Changing an antibody against an acyl dehydratase, one residue at a time

The target is an acyl dehydratase from Halobacteria, or possibly one domain of it.

Target sequence: MPPQEGDTHVVERSFSPETVRQFADLSGDDQPRHTEPDPDGRLLVHGLLTATLPTEVGGELGVLGRTFEFEFHRPVYTGQTVRCACVVEAVEETDDRYDLTVGVTCTRDGDVVMTGSVTGIVEG

Starting antibody Fv, numbered sequentially along each chain: VH: QVQLVQSGAEVKKPGASVKVSCRASGYTFYDHEMHWVRQAPGQGLEWMGWSYPKDDDTNYTQKFQGRVTLTTDTSINTAYMELSRLRPDDTAVYYCARELSSDEMVNALDPWGQGTLVTVSS VL: QSVLTQPPSASGSPGQSVTISCTGTSNDIVYRYLLSWYQHHPGKAPKLMIYEVSKRPSGVPDRFSGSKSGNTASLTVSGLQAEDEADYYCNSLLRGLKYVFGGGTKLTVL

Predicted structure:
């Protein structure tokens, strides 16, 4: 189905300490903040792990991403639920595809933790 | 009823500072950003910045970075805007306004305070 | 940096409709559906009229409506009344969680 300006997709997720440790190993960013619990028993979630939420939306929609721009505003810890809202802000139809701009906003407990913009294409 | 009540008008000389207060009632002050907006004579509305009582985070336009300080006191549900090194072109009405939503960004300011006239003159 | 452009003035007769535009083409405007409209009568506090492009807060009459097409948002005031004479501002969220107002439109009811 053709994408339309205003289309909105939401993903919610929390990250376990196991998931964060796996991402630390995968990404090579195994700093103690990601692998050693804080006094409350939590690990700091990598910004790029949070950013997998908008990429999940892109995968479901068949979007081939071209540019990704993210700003990380506040920390996310294991056990917190992150809500990621992706809104199609612009659609340009060409001969054989749609060029999209997608606005991304992630929150936890009402606090904005990440914002971003994604451009990509969906073939016709 | 949700209300924002601001402190009274101020007359200042160039080089001084001013601190405007905004006392909130009728909602959970802790959970909402407080924004500050000014209007100079003959000009439009100009967004200055916000403060967030929950985590003491702040944000300012680049124009006011270094001169504006936004603070909150949750014990008395009051937000403050302090503008330093005042110039005559800082003469304006200064408004506080509550950001409406808590869980999603809606970019909505409601309600607004009554405004505080700050006059900067020699 | 980003700029929201509004016409400086608009006018209509009582009972007519007027549309006020708000155009922003800056790359800093990422969240185009996070756009609001404010009514400002001189000497009073501004009042929220529209948020999220087209939603009306409780207490705003349905003769105020909003829409968006591409980079241009519009506020339409139908059934103009004398009290609608005011300044109208659009406001948008920018990259970095900063806000910007348009330059404002003075609506005159003839």
């Amino acid at each position: 189905m053709p994408p339309q300006e205003g289309d909105t997709h939401v993903v919610e997720r929390s990250f376990s300490p196991e998931t964060v440790r796996q991402f630390a190993d995968l990404s090579g960013d195994d700093q103690p903040r990601h692998t050693e619990p804080d006094p409350d028993g939590r690990l700091l979630v990598h910004g790029l792990l949070t950013a997998t939420l908008p990429t999940e939306v892109g995968g479901e929609l068949g979007v081939l991403g071209r540019t990704f721009e993210f700003e990380f505003h506040r920390p996310v810890y294991t056990g917190q639920t992150v809500r990621c809202a992706c809104v199609v802000e612009a659609v340009e139809e060409t001969d054989d595809r749609y060029d999209l701009t997608v606005g991304v906003t992630c929150t936890r407990d009402g606090d904005v933790v990440m914002t971003g913009s994604v451009t990509g294409i969906v073939e016709g | 009823q949700v209300q924002l009540v601001q402190s009274g008008a101020e007359v200042k000389k160039p080089g001084a500072s001013v601190k405007v207060s905004c006392r909130a009632s009728g909602y959970t002050f802790y959970d909402h950003e407080m924004h500050w907006v000014r209007q100079a004579p003959g000009q439009g509305l100009e967004w200055m910045g916000w403060s967030y009582p929950k985590d003491d985070d702040t944000n300012y336009t680049q124009k006011f970075q270094g001169r504006v300080t936004l603070t909150t006191d949750t014990s008395i549900n009051t937000a403050y805007m302090e503008l330093s090194r005042l110039r005559p072109d800082d003469t304006a009405v200064y408004y506080c306004a509550r950001e409406l939503s808590s869980d999603e960004m809606v970019n909505a300011l409601d309600p607004w305070g009554q405004g505080t006239l700050v006059t900067v003159s020699s | 940096q980003s700029v929201l452009t509004q016409p400086p003035s608009a006018s209509g007769s009582p009972g007519q409709s007027v549309t006020i535009s708000c155009t922003g083409t800056s790359n800093d405007i990422v969240y185009r559906y996070l756009l609001s409209w404010y009514q400002h009568h001189p000497g009073k506090a501004p009042k929220l009229m529209i948020y999220e492009v087209s939603k009306r807060p409780s207490g705003v009459p349905d003769r105020f409506s909003g829409s968006k097409s591409g980079n241009t948002a519009s506020l339409t005031v139908s059934g103009l009344q004398a009290e609608d004479e005011a300044d109208y501002y659009c406001n948008s969220l920018l990259r970095g969680l900063k806000y910007v107002f348009g330059g404002g439109t003075k609506l005159t009811v003839l």

Nothing here is measured in a lab: every structure and every outcome is a computed prediction.

Round 1. Which way does light Leu97Trp, in CDR-L3, move predicted binding relative to the starting design, our first reference?

Result: Sharply downward. In the reference, light Leu97 packs against the target's His73 and Val112. With tryptophan there is no reliable model of the complex, so the new contacts are unknown. The double ring may be too bulky for a spot that leucine fits.

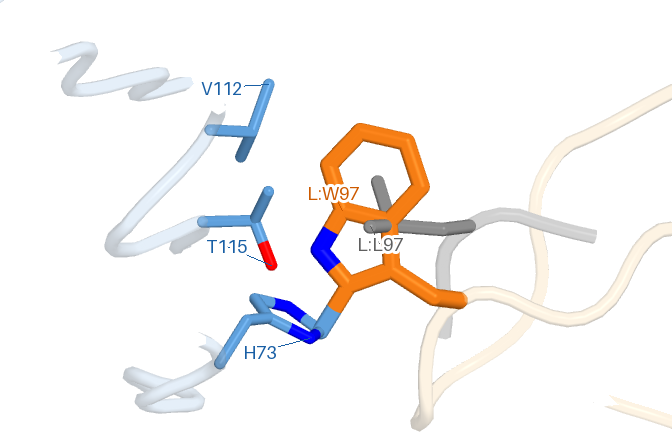
Light Leu97Trp near the target's His73, Val112 and Thr115, with the old side chain gray, the new one orange and target residues blue. Throughout, dashed lines are the polar contacts of just the one model drawn; some don't hold up in repeat predictions, and the text doesn't count them.

Round 2. Is light Tyr33Lys, in CDR-L1, predicted to bind more tightly than the reference?

Result: No, far less tightly. Light Tyr33 lies against the target's Glu5, Gly6 and Val87, and its backbone hydrogen bonds to Glu89. Lysine might seem a good match for the two glutamates, but the variant finds no convincing placement. A flexible, charged chain is probably a poor substitute for the broad face of a ring.

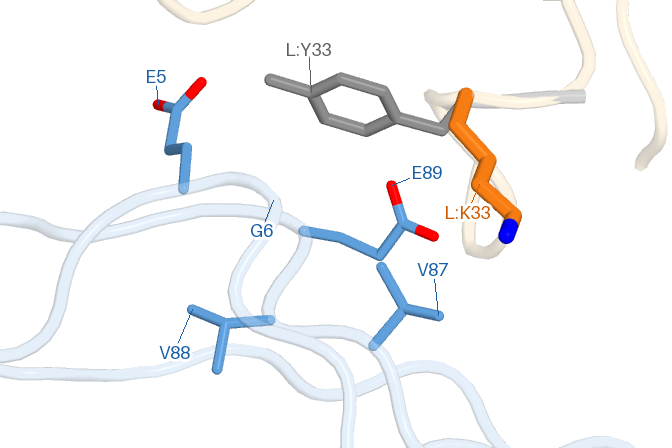
Light Tyr33Lys beside the target's Glu5, Gly6, Val87 and Glu89.

Round 3. Briefly, what does heavy Tyr52Leu, in CDR-H2, do to predicted binding?

Result: It impairs it severely. Heavy Tyr52 both packs against the target's Asp111 and hydrogen bonds to it. Leucine has no hydroxyl to offer a carboxylate, which may be why the complex can no longer be modelled with confidence.

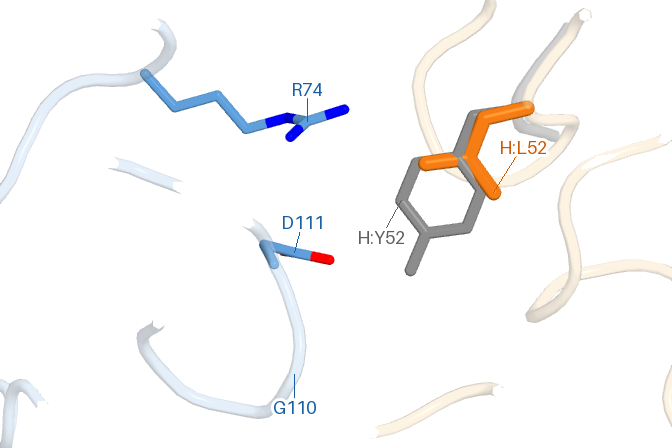
Heavy Tyr52Leu near the target's Arg74, Gly110 and Asp111.

Round 4. In which direction does predicted binding go with heavy Lys54Ile, also in CDR-H2?

Result: Steeply down. Heavy Lys54 forms a salt bridge with the target's Asp111 and a hydrogen bond to the backbone of Asp109. Isoleucine's side chain can make neither, and no dependable pose emerges. Together with the previous round, this suggests that the acidic patch needs polar partners.

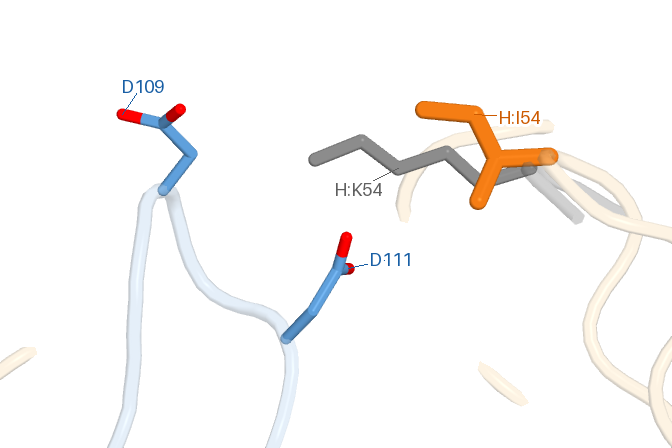
Heavy Lys54Ile, laid onto the earlier design's pose, near the target's Asp109 and Asp111.

Round 5. Should we expect light Tyr31Asp, in CDR-L1, to bind more tightly than the reference?

Result: No, the prediction is much weaker binding. Light Tyr31 rests on the target's Thr115 and hydrogen bonds to both that residue and the backbone of Gly116. The variant's placement is too uncertain to read. Aspartate likely falls short of these strand residues, and it brings negative charge to an already acidic surface.

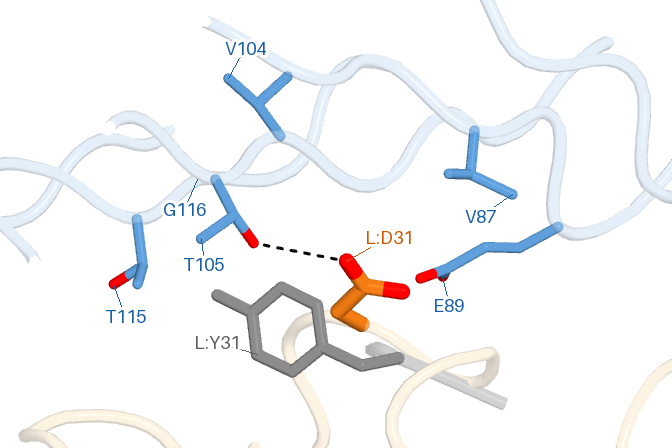
Light Tyr31Asp among the target's Val87, Glu89, Thr105, Thr115 and Gly116.

Round 6. What is the predicted effect of heavy Glu99Ile, in CDR-H3?

Result: It improves binding, and the variant becomes the reference. Neither glutamate nor isoleucine makes steady contact with the target here. Elsewhere, heavy Ser101 gains a hydrogen bond to the backbone of the target's Gly110, while heavy Asp57 loses its salt bridge to Arg74. The benefit is presumably indirect, perhaps because a hydrophobic residue at the base of the loop changes how it sits.

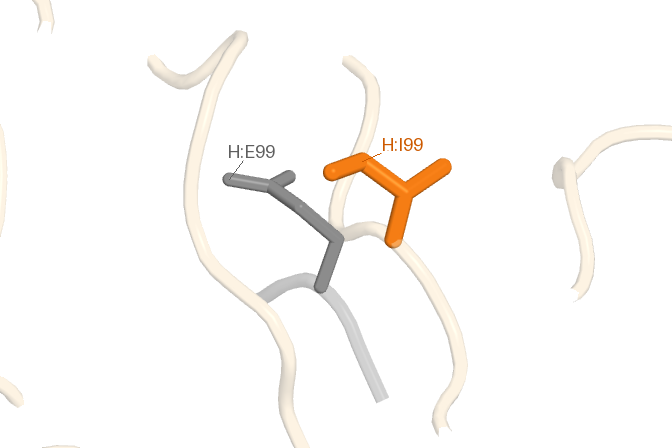
Heavy Glu99Ile, with no target residue close enough to be drawn.

Round 7. Does light Arg95Asn, in CDR-L3, send predicted binding up or down?

Result: Down, by a long way. Light Arg95 forms a salt bridge with Glu69 on a target strand. Asparagine is shorter and neutral, and the variant has no trustworthy pose. Both reach and positive charge probably matter here.

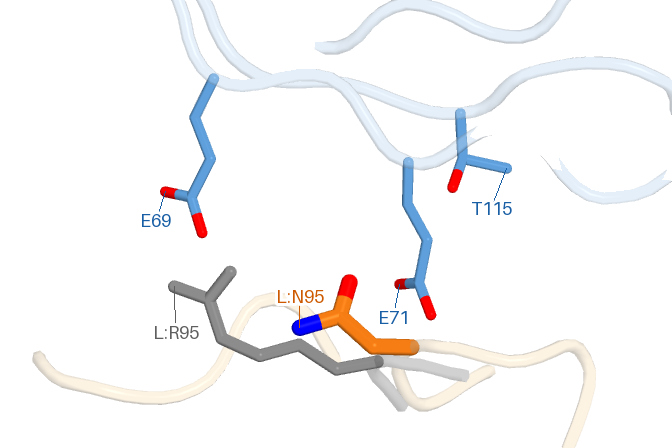
Light Arg95Asn near the target's Glu69, Glu71 and Thr115.

Round 8. Is light Leu97Ala expected to hold the target more tightly than the reference does?

Result: No, its predicted hold is far looser. Alanine removes most of the side chain that packs on the target's His73 and Val112, and the modelled complex is unreliable. Since tryptophan also fares badly, the site seems to need a side chain of intermediate size.

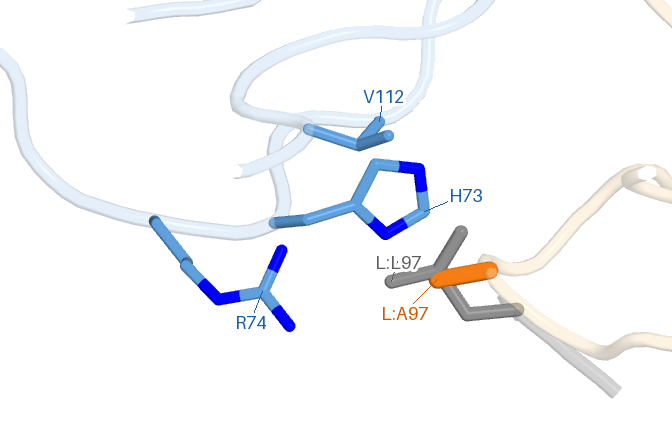
Light Leu97Ala beside the target's His73, Arg74 and Val112.

Round 9. In short, how does light Tyr33Met affect predicted binding?

Result: It impairs it greatly. In the current reference, light Tyr33 packs on the target's Glu5, Gly6, Val87 and Glu89, whereas methionine keeps only Val87. Heavy Asp103 also loses its packing on the target's Arg83, as does heavy Val106 on Val112. Hydrophobicity alone does not appear to replace the ring.

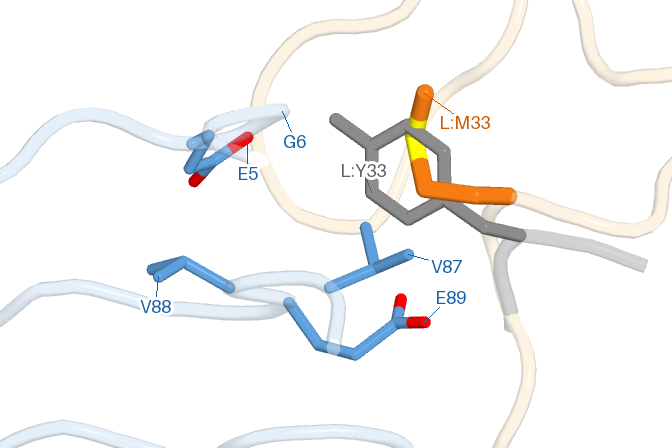
Light Tyr33Met near the target's Glu5, Gly6, Val87 and Glu89.

Round 10. Where does light Arg32Leu, in CDR-L1, take predicted binding?

Result: Upward, so this change joins heavy Glu99Ile in the reference. Light Arg32 hydrogen bonds to the target's Glu89 through its backbone, with no steady salt bridge, and leucine only grazes that glutamate. Next door, light Tyr33 leaves the target's Glu5 and Gly6, packs on Gly103, and hydrogen bonds to Thr105 and the backbone of Val104. This reseating of the tyrosine may account for the gain.

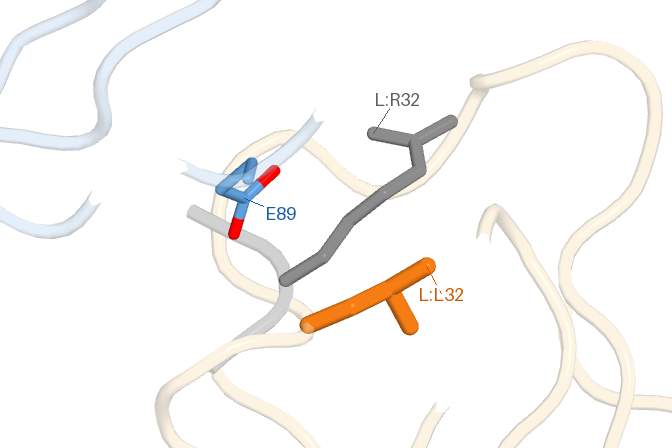
Light Arg32Leu beside the target's Glu89.

Round 11. Is binding predicted to be tighter with light Pro57Leu, in CDR-L2?

Result: No, it is about as tight, and the reference stays. Neither proline nor leucine has a lasting contact with the target, which fits a position outside the interface.

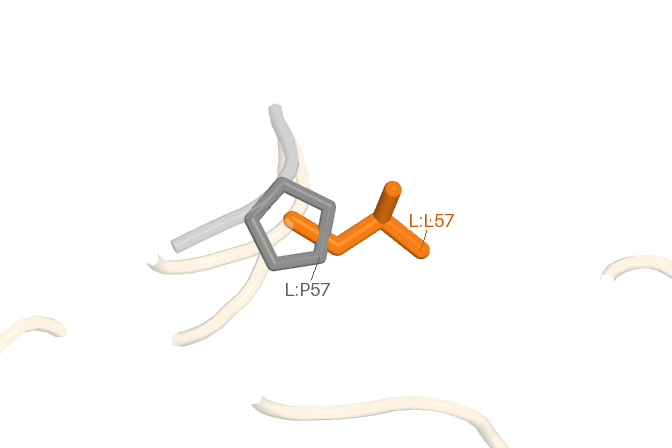
Light Pro57Leu, with no target residue near enough to show.

Round 12. Briefly, what happens to predicted binding with light Leu97Met?

Result: It is impaired, though less drastically than with tryptophan or alanine in earlier rounds. Methionine still packs on the target's His73 and Val112, but its flexible, unbranched chain may fit less snugly. Heavy Asp103 also ends up near the target's Glu12, a pairing of like charges that could add to the cost.

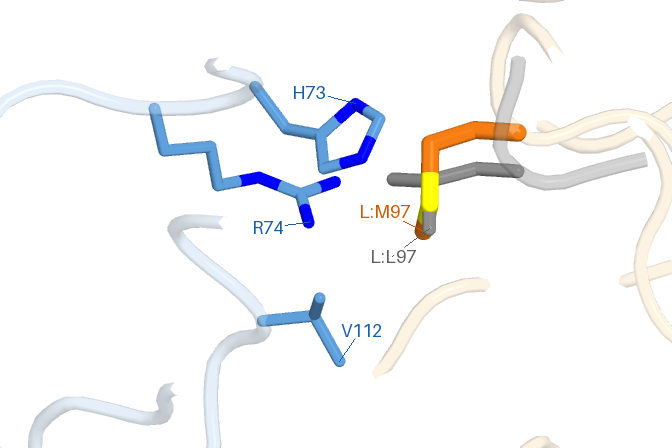
Light Leu97Met beside the target's His73, Arg74 and Val112.

Round 13. Which direction does predicted binding take with heavy Glu104Asp, in CDR-H3?

Result: There is no clear shift, so the change is left behind. Heavy Glu104 forms a salt bridge with the target's Arg83 in the starting design, but by now only brushes it. The shorter aspartate restores the bridge without apparent benefit, possibly because pairing these charges gains little over leaving them in water.

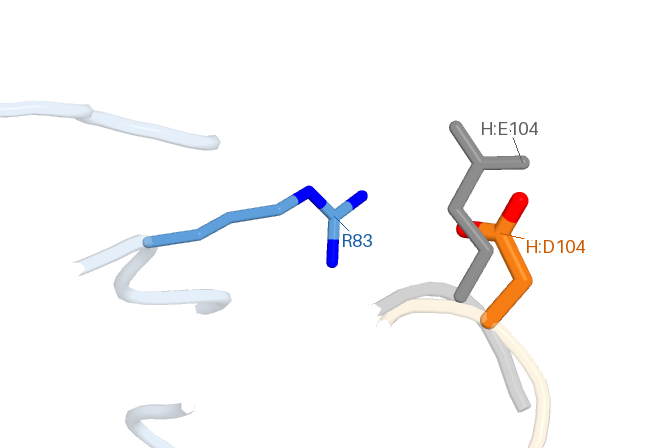
Heavy Glu104Asp near the target's Arg83.

Round 14. Is light Val30Ile, in CDR-L1, modelled as a tighter binder than the reference?

Result: Yes, tighter binding is predicted, and the change is carried forward. Valine makes glancing contact with the target's Glu89 and Ser117, and isoleucine, larger by one carbon, only skims Glu89. These contacts do not explain the improvement.

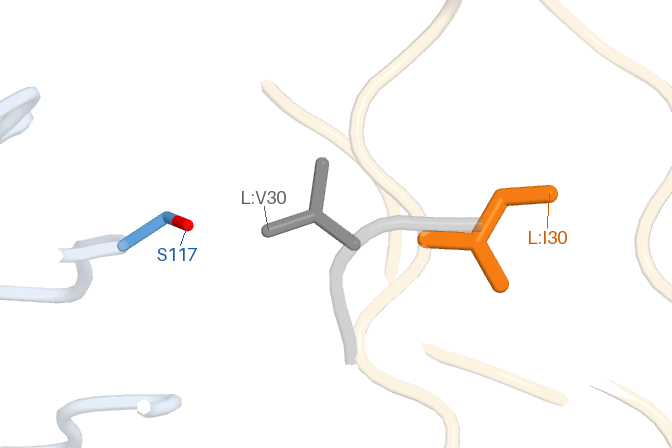
Light Val30Ile near the target's Ser117.

Round 15. What does light Tyr33Ser mean for predicted binding?

Result: It impairs it, and tyrosine stays. In this reference, light Tyr33 packs on the target's Val87 and Glu89, with a backbone hydrogen bond to Glu89. Serine keeps that bond and the Val87 contact, and adds another hydrogen bond to Glu89, but no longer packs against it. Heavy Val106 also loses contact with the target's Thr105, and light Leu32 loses a backbone hydrogen bond it has by now formed to Glu89. As with lysine and methionine, the missing ring is the likely cause.

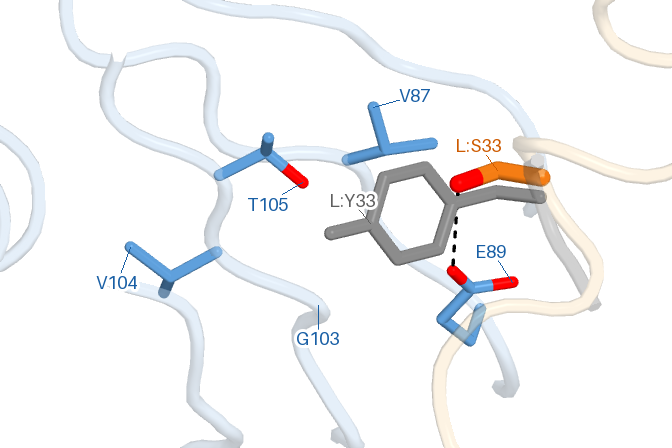
Light Tyr33Ser among the target's Val87, Glu89, Gly103, Val104 and Thr105.

The best design overall combines heavy Glu99Ile, light Arg32Leu and light Val30Ile. It is predicted to bind far better than the starting design, with a confidently modelled interface.

Final sequence: VH: QVQLVQSGAEVKKPGASVKVSCRASGYTFYDHEMHWVRQAPGQGLEWMGWSYPKDDDTNYTQKFQGRVTLTTDTSINTAYMELSRLRPDDTAVYYCARILSSDEMVNALDPWGQGTLVTVSS VL: QSVLTQPPSASGSPGQSVTISCTGTSNDIIYLYLLSWYQHHPGKAPKLMIYEVSKRPSGVPDRFSGSKSGNTASLTVSGLQAEDEADYYCNSLLRGLKYVFGGGTKLTVL

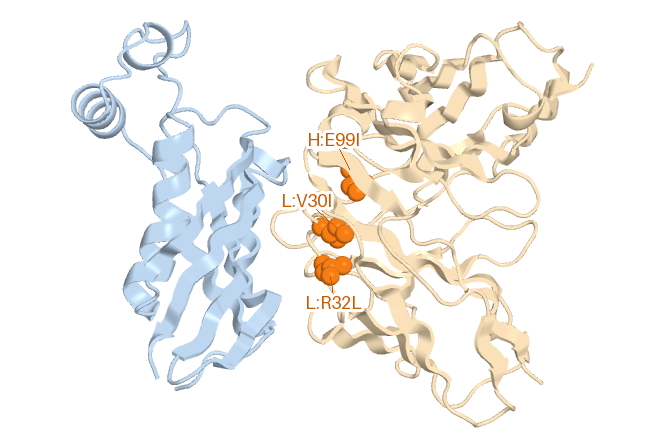
The final complex, with the target pale blue, the binder pale orange and the side chains that differ from the start as orange spheres.

So what does this target want? The predictions favor polar and positive partners for its acidic residues: heavy Tyr52 and Lys54 at Asp111, and light Arg95 at Glu69. They favor tyrosines along its strands, with light Tyr31 on Thr115 and Gly116, and light Tyr33 on Val87 and Glu89. Against the target's His73 and Val112, they prefer a medium, branched hydrophobic side chain, light Leu97.

Other contacts in the final model go untested. Heavy Glu33 pairs with the target's Arg74, heavy Asp103 meets Arg83, Thr107 and Gly110, heavy Val106 packs on Thr105 and Val112, and light Lys68 bridges to Glu5 and Glu89.

The predicted gains come from branched hydrophobic residues at heavy 99, light 30 and light 32, whose side chains have little or no direct contact with the target. The predictions argue against replacing the contact tyrosines, removing the positive charges at heavy 54 and light 95, resizing light 97, or assuming that an extra salt bridge or hydrogen bond will tighten binding.